User: The target is an ArsR family transcriptional regulator from Rhizobium.

Target sequence: MPDQATVDRFRVHDAAHYLRNMSHQTRLRIVCVLAGGERSVGELQDALDMPQAAVSQQLAKLRSGGIVTERRTGRQVYYRVIHSETIDLLQMLSGMFPAGDRGRS

Starting minibinder: SEFEGKTLEELKADYKEAKADYKFQTELFEEIARKFEDKEEKGELSEKDRKDYEKALIFVGLILIVLTFIIAELAELIANN

Backbone model:
């Protein structure tokens, strides 16, 4: 069965919706952390120094926008970026700002 | 429009957020451009690095264009309310 839903997400009008989601600085920060691997809400709280309610709210927007999805394993819920192209883009951006450089600046 | 049904107060909050996002993305664009220029000056710019920096600038540039349209739409809705 073809995955038409995935193809439809990358149609031209979907690109504008995607860019709108990524324009928000908090959502961009969340997706950057998730580009390094799936995370629970608690792990995102710690990585971003944000309260649970704020993280959950932004994850809901990212999920409804088709950018992230969740995986359940036992009592834990982990979020991941759906598309490898988004992961590749954000890892590329992160590589432009290596941690050692930020420490010297 | 994605702003349908919002109160004037909600529209003003969205406008302020979009303006803050625009400022953030502008600063990001400038930092990427600065790093690109620095690597070029130092002769450290590989073919892969050049393509990566160009993709990053296009990406953030597209975000800035989208934010411009969002800000303009919000300004119009606020003015007509």
């Amino acid at each position: 069965m073809p995955d038409q839903a995935t193809v439809d997400r990358f149609r031209v009008h979907d690109a504008a919706h995607y860019l709108r989601n990524m324009s928000h600085q908090t959502r961009l920060r969340i997706v950057c952390v998730l580009a390094g691997g799936e995370r629970s809400v608690g792990e995102l709280q710690d990585a971003l120094d944000m309260p649970q309610a704020a993280v959950s709210q932004q994850l809901a927007k990212l999920r409804s926008g088709g950018i992230v999805t969740e995986r359940r394993t036992g009592r834990q819920v982990y979020y991941r970026v759906i598309h490898s192209e988004t992961i590749d883009l954000l890892q590329m951006l992160s590589g432009m700002f290596p941690a050692g450089d930020r420490g010297r600046s | 429009s994605e702003f349908e049904g919002k109160t004037l107060e909600e529209l003003k909050a969205d406008y302020k957020e979009a303006k803050a996002d625009y400022k953030f993305q502008t600063e990001l664009f400038e930092e990427i451009a600065r790093k690109f220029e620095d690597k070029e000056e130092k002769g450290e710019l590989s073919e892969k690095d050049r393509k990566d920096y160009e993709k990053a600038l296009i990406f953030v540039g597209l975000i800035l264009i989208v934010l411009t349209f969002i800000i303009a739409e919000l300004a119009e809705l606020i003015a007509n309310n």

Every structure and outcome here is predicted, and none rests on measured binding. What does K55R do to the binder?

Reply: K55R is predicted to be neutral. Lysine and arginine both lie against target Met92 from the binder's second helix, so one long, positive side chain seems to stand in for the other. The starting sequence remains the working design.

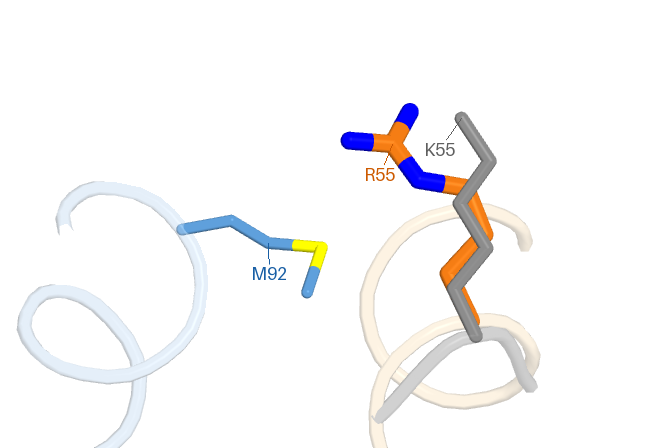
K55R beside target Met92, with the old side chain gray, the new one orange and target residues blue. Throughout, dashed lines are the polar contacts of just the one model drawn; the text follows the consensus of the predictions, so the two can differ.

User: What about K19I, in the first helix?

Reply: Predicted affinity is essentially unchanged. Neither lysine nor isoleucine keeps a steady contact with the target here, and the substitution is set aside.

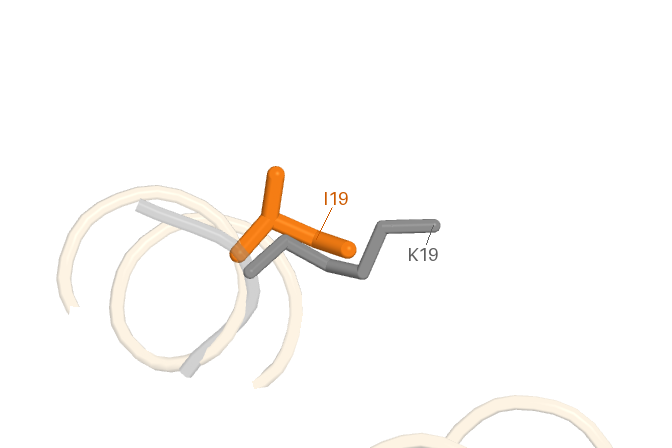
K19I, with no target residue close enough to be drawn.

User: How does F59L fare?

Reply: Predicted affinity falls sharply. Binder Phe59, in the second helix, sits among target Leu19, Met22, Leu89 and Leu93, whereas the leucine candidate cannot be placed reliably. Leucine is also hydrophobic, but may be too small to span this patch.

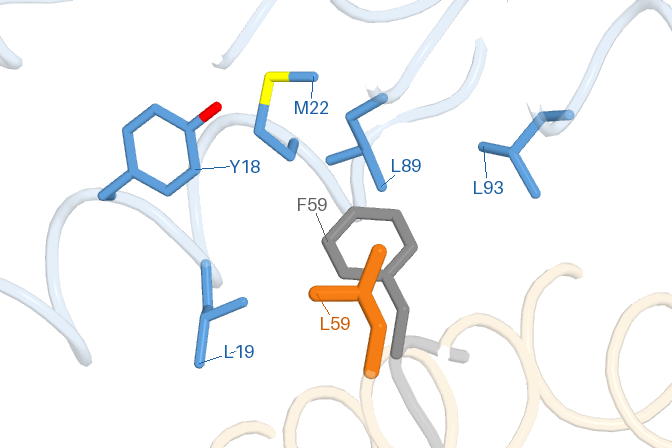
F59L among target Tyr18, Leu19, Met22, Leu89 and Leu93.

User: And D21Y?

Reply: This candidate underperforms in silico. Binder Asp21, in the first helix, touches target Ser23 and His24 and hydrogen-bonds to the backbone of target Gln25. Tyrosine bonds to the target's Met22 backbone instead and reaches its Leu28, but binder Glu17 loses target His24, and binder Phe24 loses target Gln25. The bulky ring may disturb its neighbours.

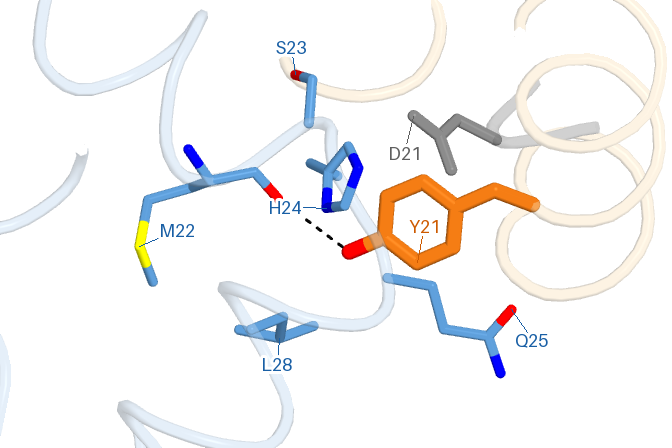
D21Y with target Met22, Ser23, His24, Gln25 and Leu28.

User: What happens with I63S?

Reply: It is predicted to be strongly deleterious. Binder Ile63 rests against target Met22 and Ser23 from the second helix, and with serine no trustworthy binding arrangement emerges. A small polar group probably cannot replace that nonpolar packing.

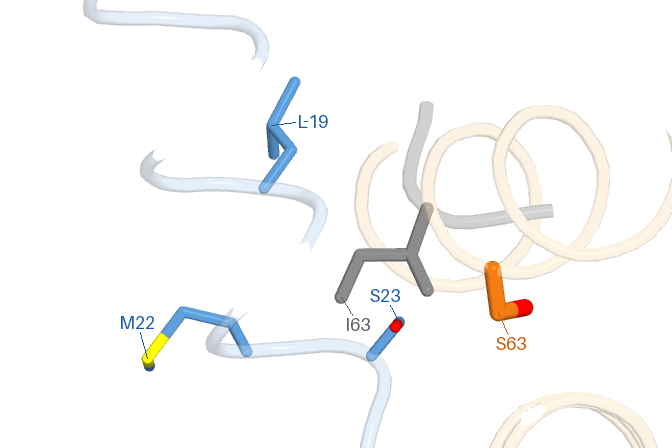
I63S, laid onto the earlier design's pose, near target Leu19, Met22 and Ser23.

User: What does V66Y do?

Reply: Predicted affinity falls. Binder Val66 meets target Leu19 and Arg20, while the tyrosine candidate's placement is uncertain. The ring may be too large for this spot on the second helix.

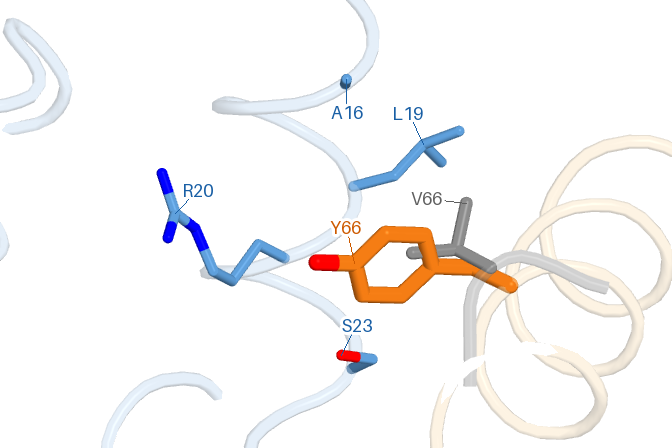
V66Y near target Ala16, Leu19, Arg20 and Ser23.

User: How about D21N?

Reply: Predicted affinity rises, and this becomes the working design. Asparagine still touches target Ser23 and His24, but hydrogen-bonds to Ser23 in place of the target's Gln25 backbone. Binder Phe3 gains contact with target Arg20, and binder Gln25 with target Ser23, although binder Glu17 loses its hydrogen bond to target His24. Removing the charge while keeping the size may suit this target loop.

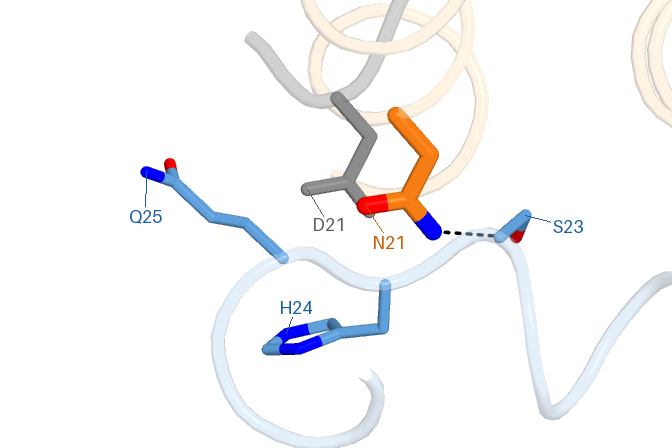
D21N beside target Ser23, His24 and Gln25.

User: What does K55L do on that background?

Reply: The candidate underperforms by a wide margin in silico and is dropped. Leucine keeps lysine's contact with target Met92 and adds target Leu89. Elsewhere, binder Phe3, Glu17 and Asn21 lose packing against target Arg20, His24 and Ser23 respectively, though other contacts with Ser23 appear. These mixed shifts do not clearly explain so large a loss.

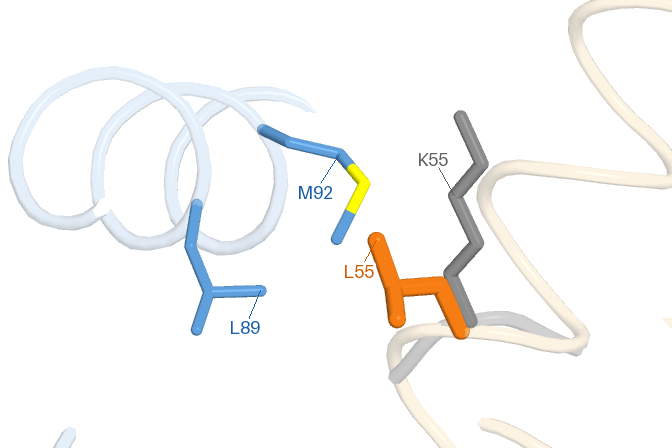
K55L beside target Leu89 and Met92.

User: And F3V together with F24R?

Reply: Predicted affinity falls steeply. Binder Phe3, in the opening loop, touches target Arg20, and binder Phe24, in the first helix, touches target Gln25, Leu28 and Ser105. With both rings gone, the complex cannot be modelled confidently, and either substitution could be responsible.

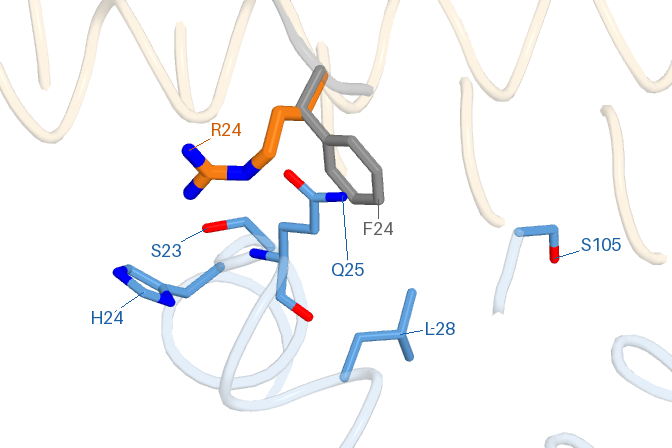
F24R, laid onto the earlier design's pose, near target Ser23, His24, Gln25, Leu28 and Ser105.

User: What about Q25F?

Reply: Predicted affinity rises sharply, so Q25F joins D21N in the working design. Binder Gln25, in the first helix, touches target Ser23 and hydrogen-bonds to its backbone. Phenylalanine gives up that bond but covers target Ser23, His24 and Leu28. Hydrogen bonds return from binder Glu17 to target His24 and from binder Asn21 to the target's Gln25 backbone, while some packing is lost, including binder Phe24 against target Leu28. A broad nonpolar face appears to be worth more here than glutamine's bond.

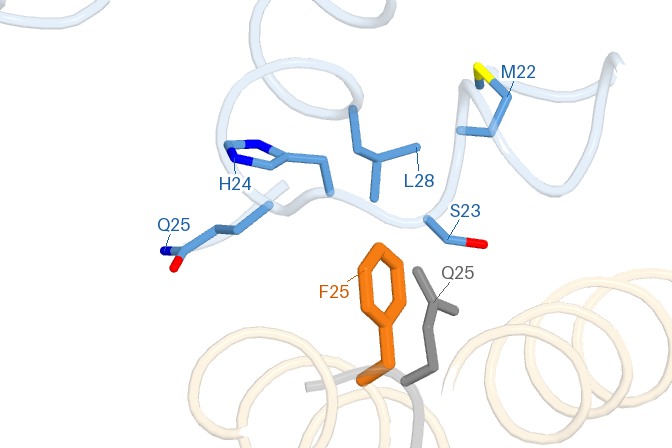
Q25F with target Met22, Ser23, His24, Gln25 and Leu28.

User: How do K55L and I70V fare together?

Reply: The pair outperforms the working design in silico, and both are carried forward. Binder position 55 still touches target Met92, and position 70, further along the second helix, still touches target Arg20, so the contacts leave the gain unexplained. K55L alone is strongly deleterious in the earlier prediction, but I70V cannot simply take the credit, because the binder now also carries Phe25.

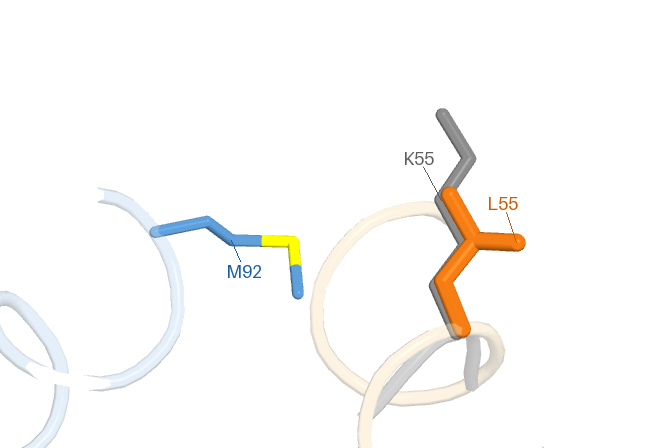
K55L beside target Met92.

User: What does I32L do?

Reply: It is predicted to be neutral and is not kept. Binder Ile32, in the first helix, touches target Leu93 and Phe97, and leucine adds target Met96. Either hydrophobic shape seems adequate, and an extra contact need not bring a gain.

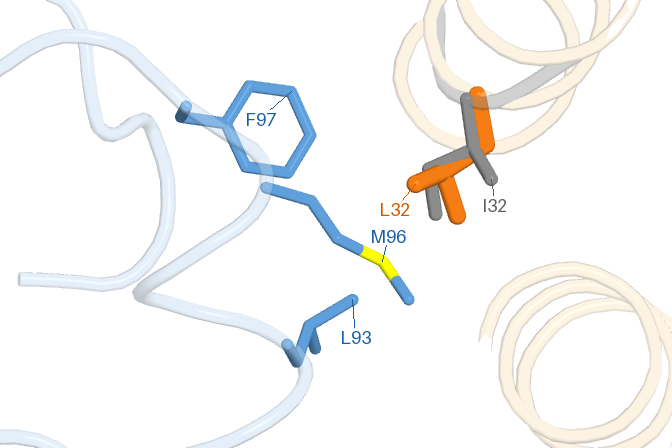
I32L with target Leu93, Met96 and Phe97.

User: And F25R with I63Q?

Reply: Together they are predicted to be highly deleterious. Binder Phe25 covers target Ser23, His24 and Leu28, and binder Ile63 meets target Met22 and Ser23, but their replacements yield no dependable pose. Making both positions polar probably undermines packing around this loop, though their effects cannot be separated.

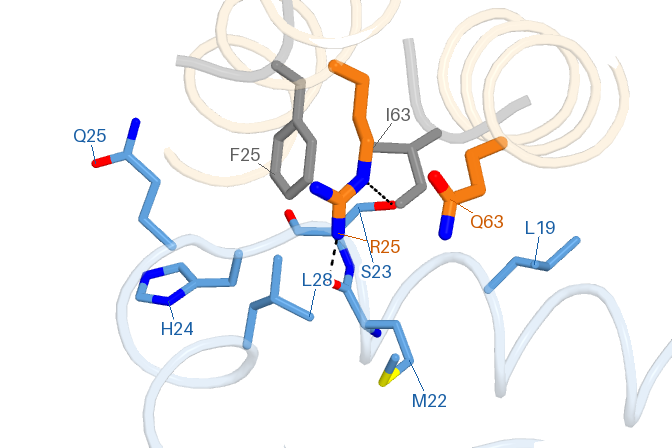
F25R and I63Q near target Leu19, Met22, Ser23, His24, Gln25 and Leu28.

User: What happens with K35R?

Reply: Predicted affinity holds about level, so lysine stays. Binder Lys35, in the first helix, touches target Met96 and Phe97 and forms a salt bridge with target Asp101. Arginine keeps the bridge and hydrogen-bonds to the Met96 backbone, but also approaches the positive target Arg104. Repulsion may offset the new bond.

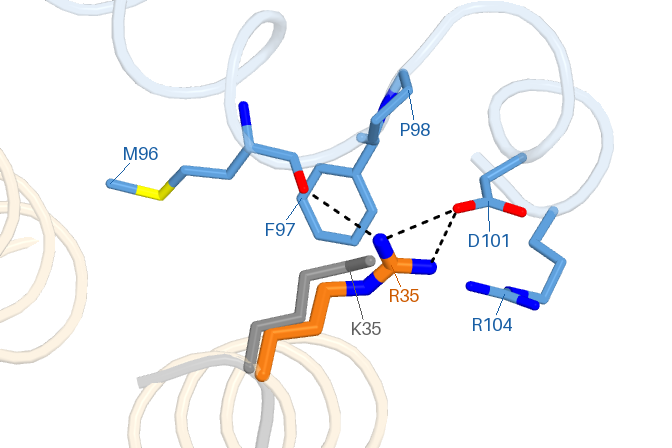
K35R with target Met96, Phe97, Pro98, Asp101 and Arg104.

User: How about E2I with F25N?

Reply: This candidate underperforms in silico. Binder Glu2, in the opening loop, forms a salt bridge with target Arg20, whereas isoleucine only grazes target His17 and Arg20. Binder Asn25 trades the ring's packing for a hydrogen bond to the target's Ser23 backbone. Either loss could contribute.

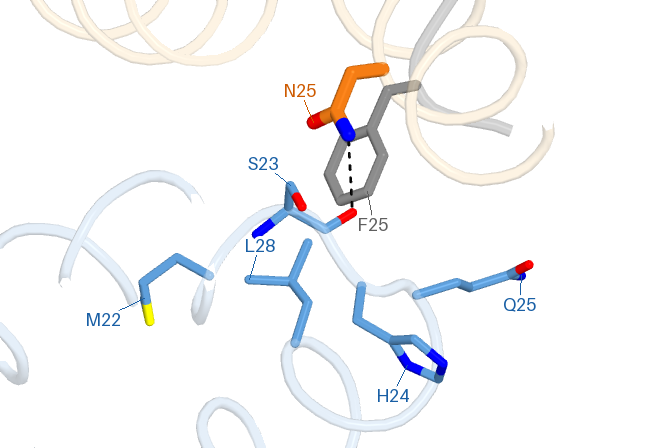
F25N with target Met22, Ser23, His24, Gln25 and Leu28.

User: And N21S with F25Q?

Reply: There is a large fall in predicted affinity. Binder Ser21 touches target Ser23 but lacks asparagine's contacts with target His24 and Gln25. Binder Gln25 regains its bond to the target's Ser23 backbone without covering target His24 and Leu28. Undoing Q25F probably matters, but serine's share is unknown.

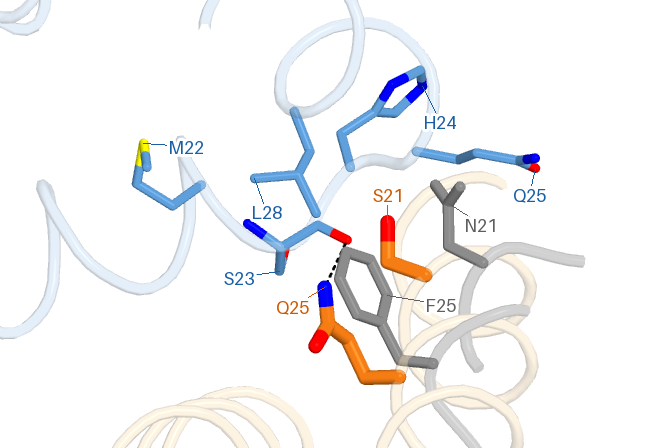
F25Q and N21S with target Met22, Ser23, His24, Gln25 and Leu28.

User: What do F3Y and F25T do?

Reply: The pair is predicted to be strongly deleterious. Binder Tyr3 hydrogen-bonds to target Arg20, which phenylalanine only brushes, but binder Thr25 has no lasting target contact. Binder Glu31 and Lys35 also lose target Phe97, and the salt bridge to target Asp101 disappears. Losing the ring at position 25 is a plausible cause, though it is not isolated.

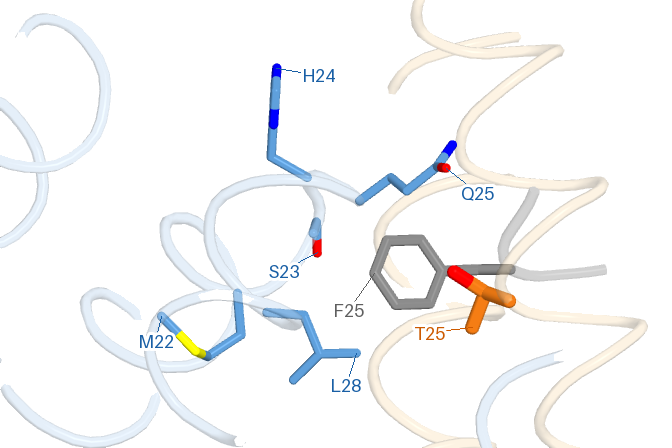
F25T with target Met22, Ser23, His24, Gln25 and Leu28.

User: What about F59V?

Reply: It underperforms heavily in silico. Binder Phe59 reaches target Leu19, Met22 and Leu89, while valine reaches only Leu89, and binder Ile63 loses target Met22 as well. As with leucine, a smaller hydrophobic side chain seems unable to fill the site.

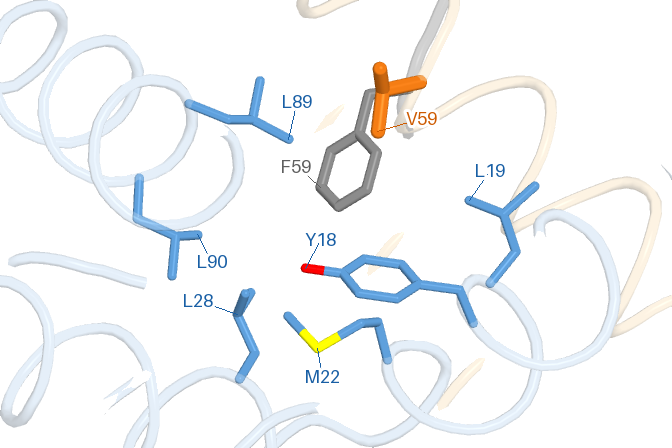
F59V among target Tyr18, Leu19, Met22, Leu28, Leu89 and Leu90.

User: Which design is best overall?

Reply: The working design with D21N, Q25F, K55L and I70V, which far outperforms the start in silico and has a confidently predicted interface.

Final sequence: SEFEGKTLEELKADYKEAKANYKFFTELFEEIARKFEDKEEKGELSEKDRKDYELALIFVGLILIVLTFVIAELAELIANN

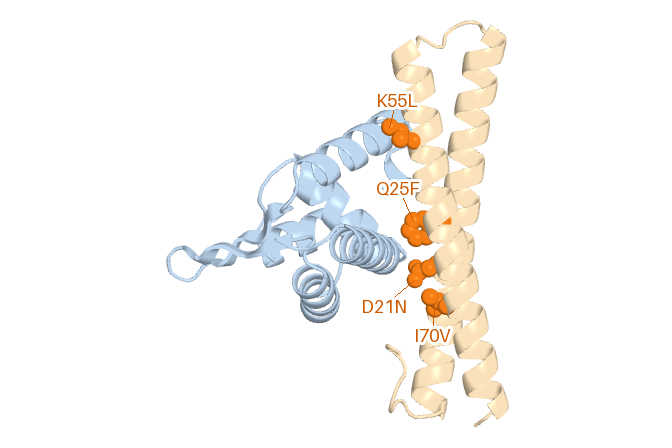
The final complex, with the target pale blue, the binder pale orange and side chains that differ from the start as orange spheres.

User: What does this target want from a binder?

Reply: The predictions favor phenylalanine at two binder positions: 59, against target Leu19, Met22 and Leu89, and 25, against target Ser23, His24 and Leu28. Nearby in the binder, they prefer nonpolar isoleucine to serine at 63, compact valine to tyrosine at 66, and neutral asparagine to aspartate or tyrosine at 21.

Target Leu93 and Phe97 accept isoleucine or leucine from binder position 32, and target Asp101 pairs with lysine or arginine from position 35. Binder Glu2 and Glu17 add modelled polar contacts with target Arg20 and His24, though neither is tested alone. Binder Leu55 and Val70 are supported only as a pair, with Phe25 present.

The predictions argue against shrinking binder Phe59, putting a small polar residue at 63, or placing tyrosine at 21 or 66. Every candidate that replaces binder Phe25 also underperforms in silico, although each carries a second substitution.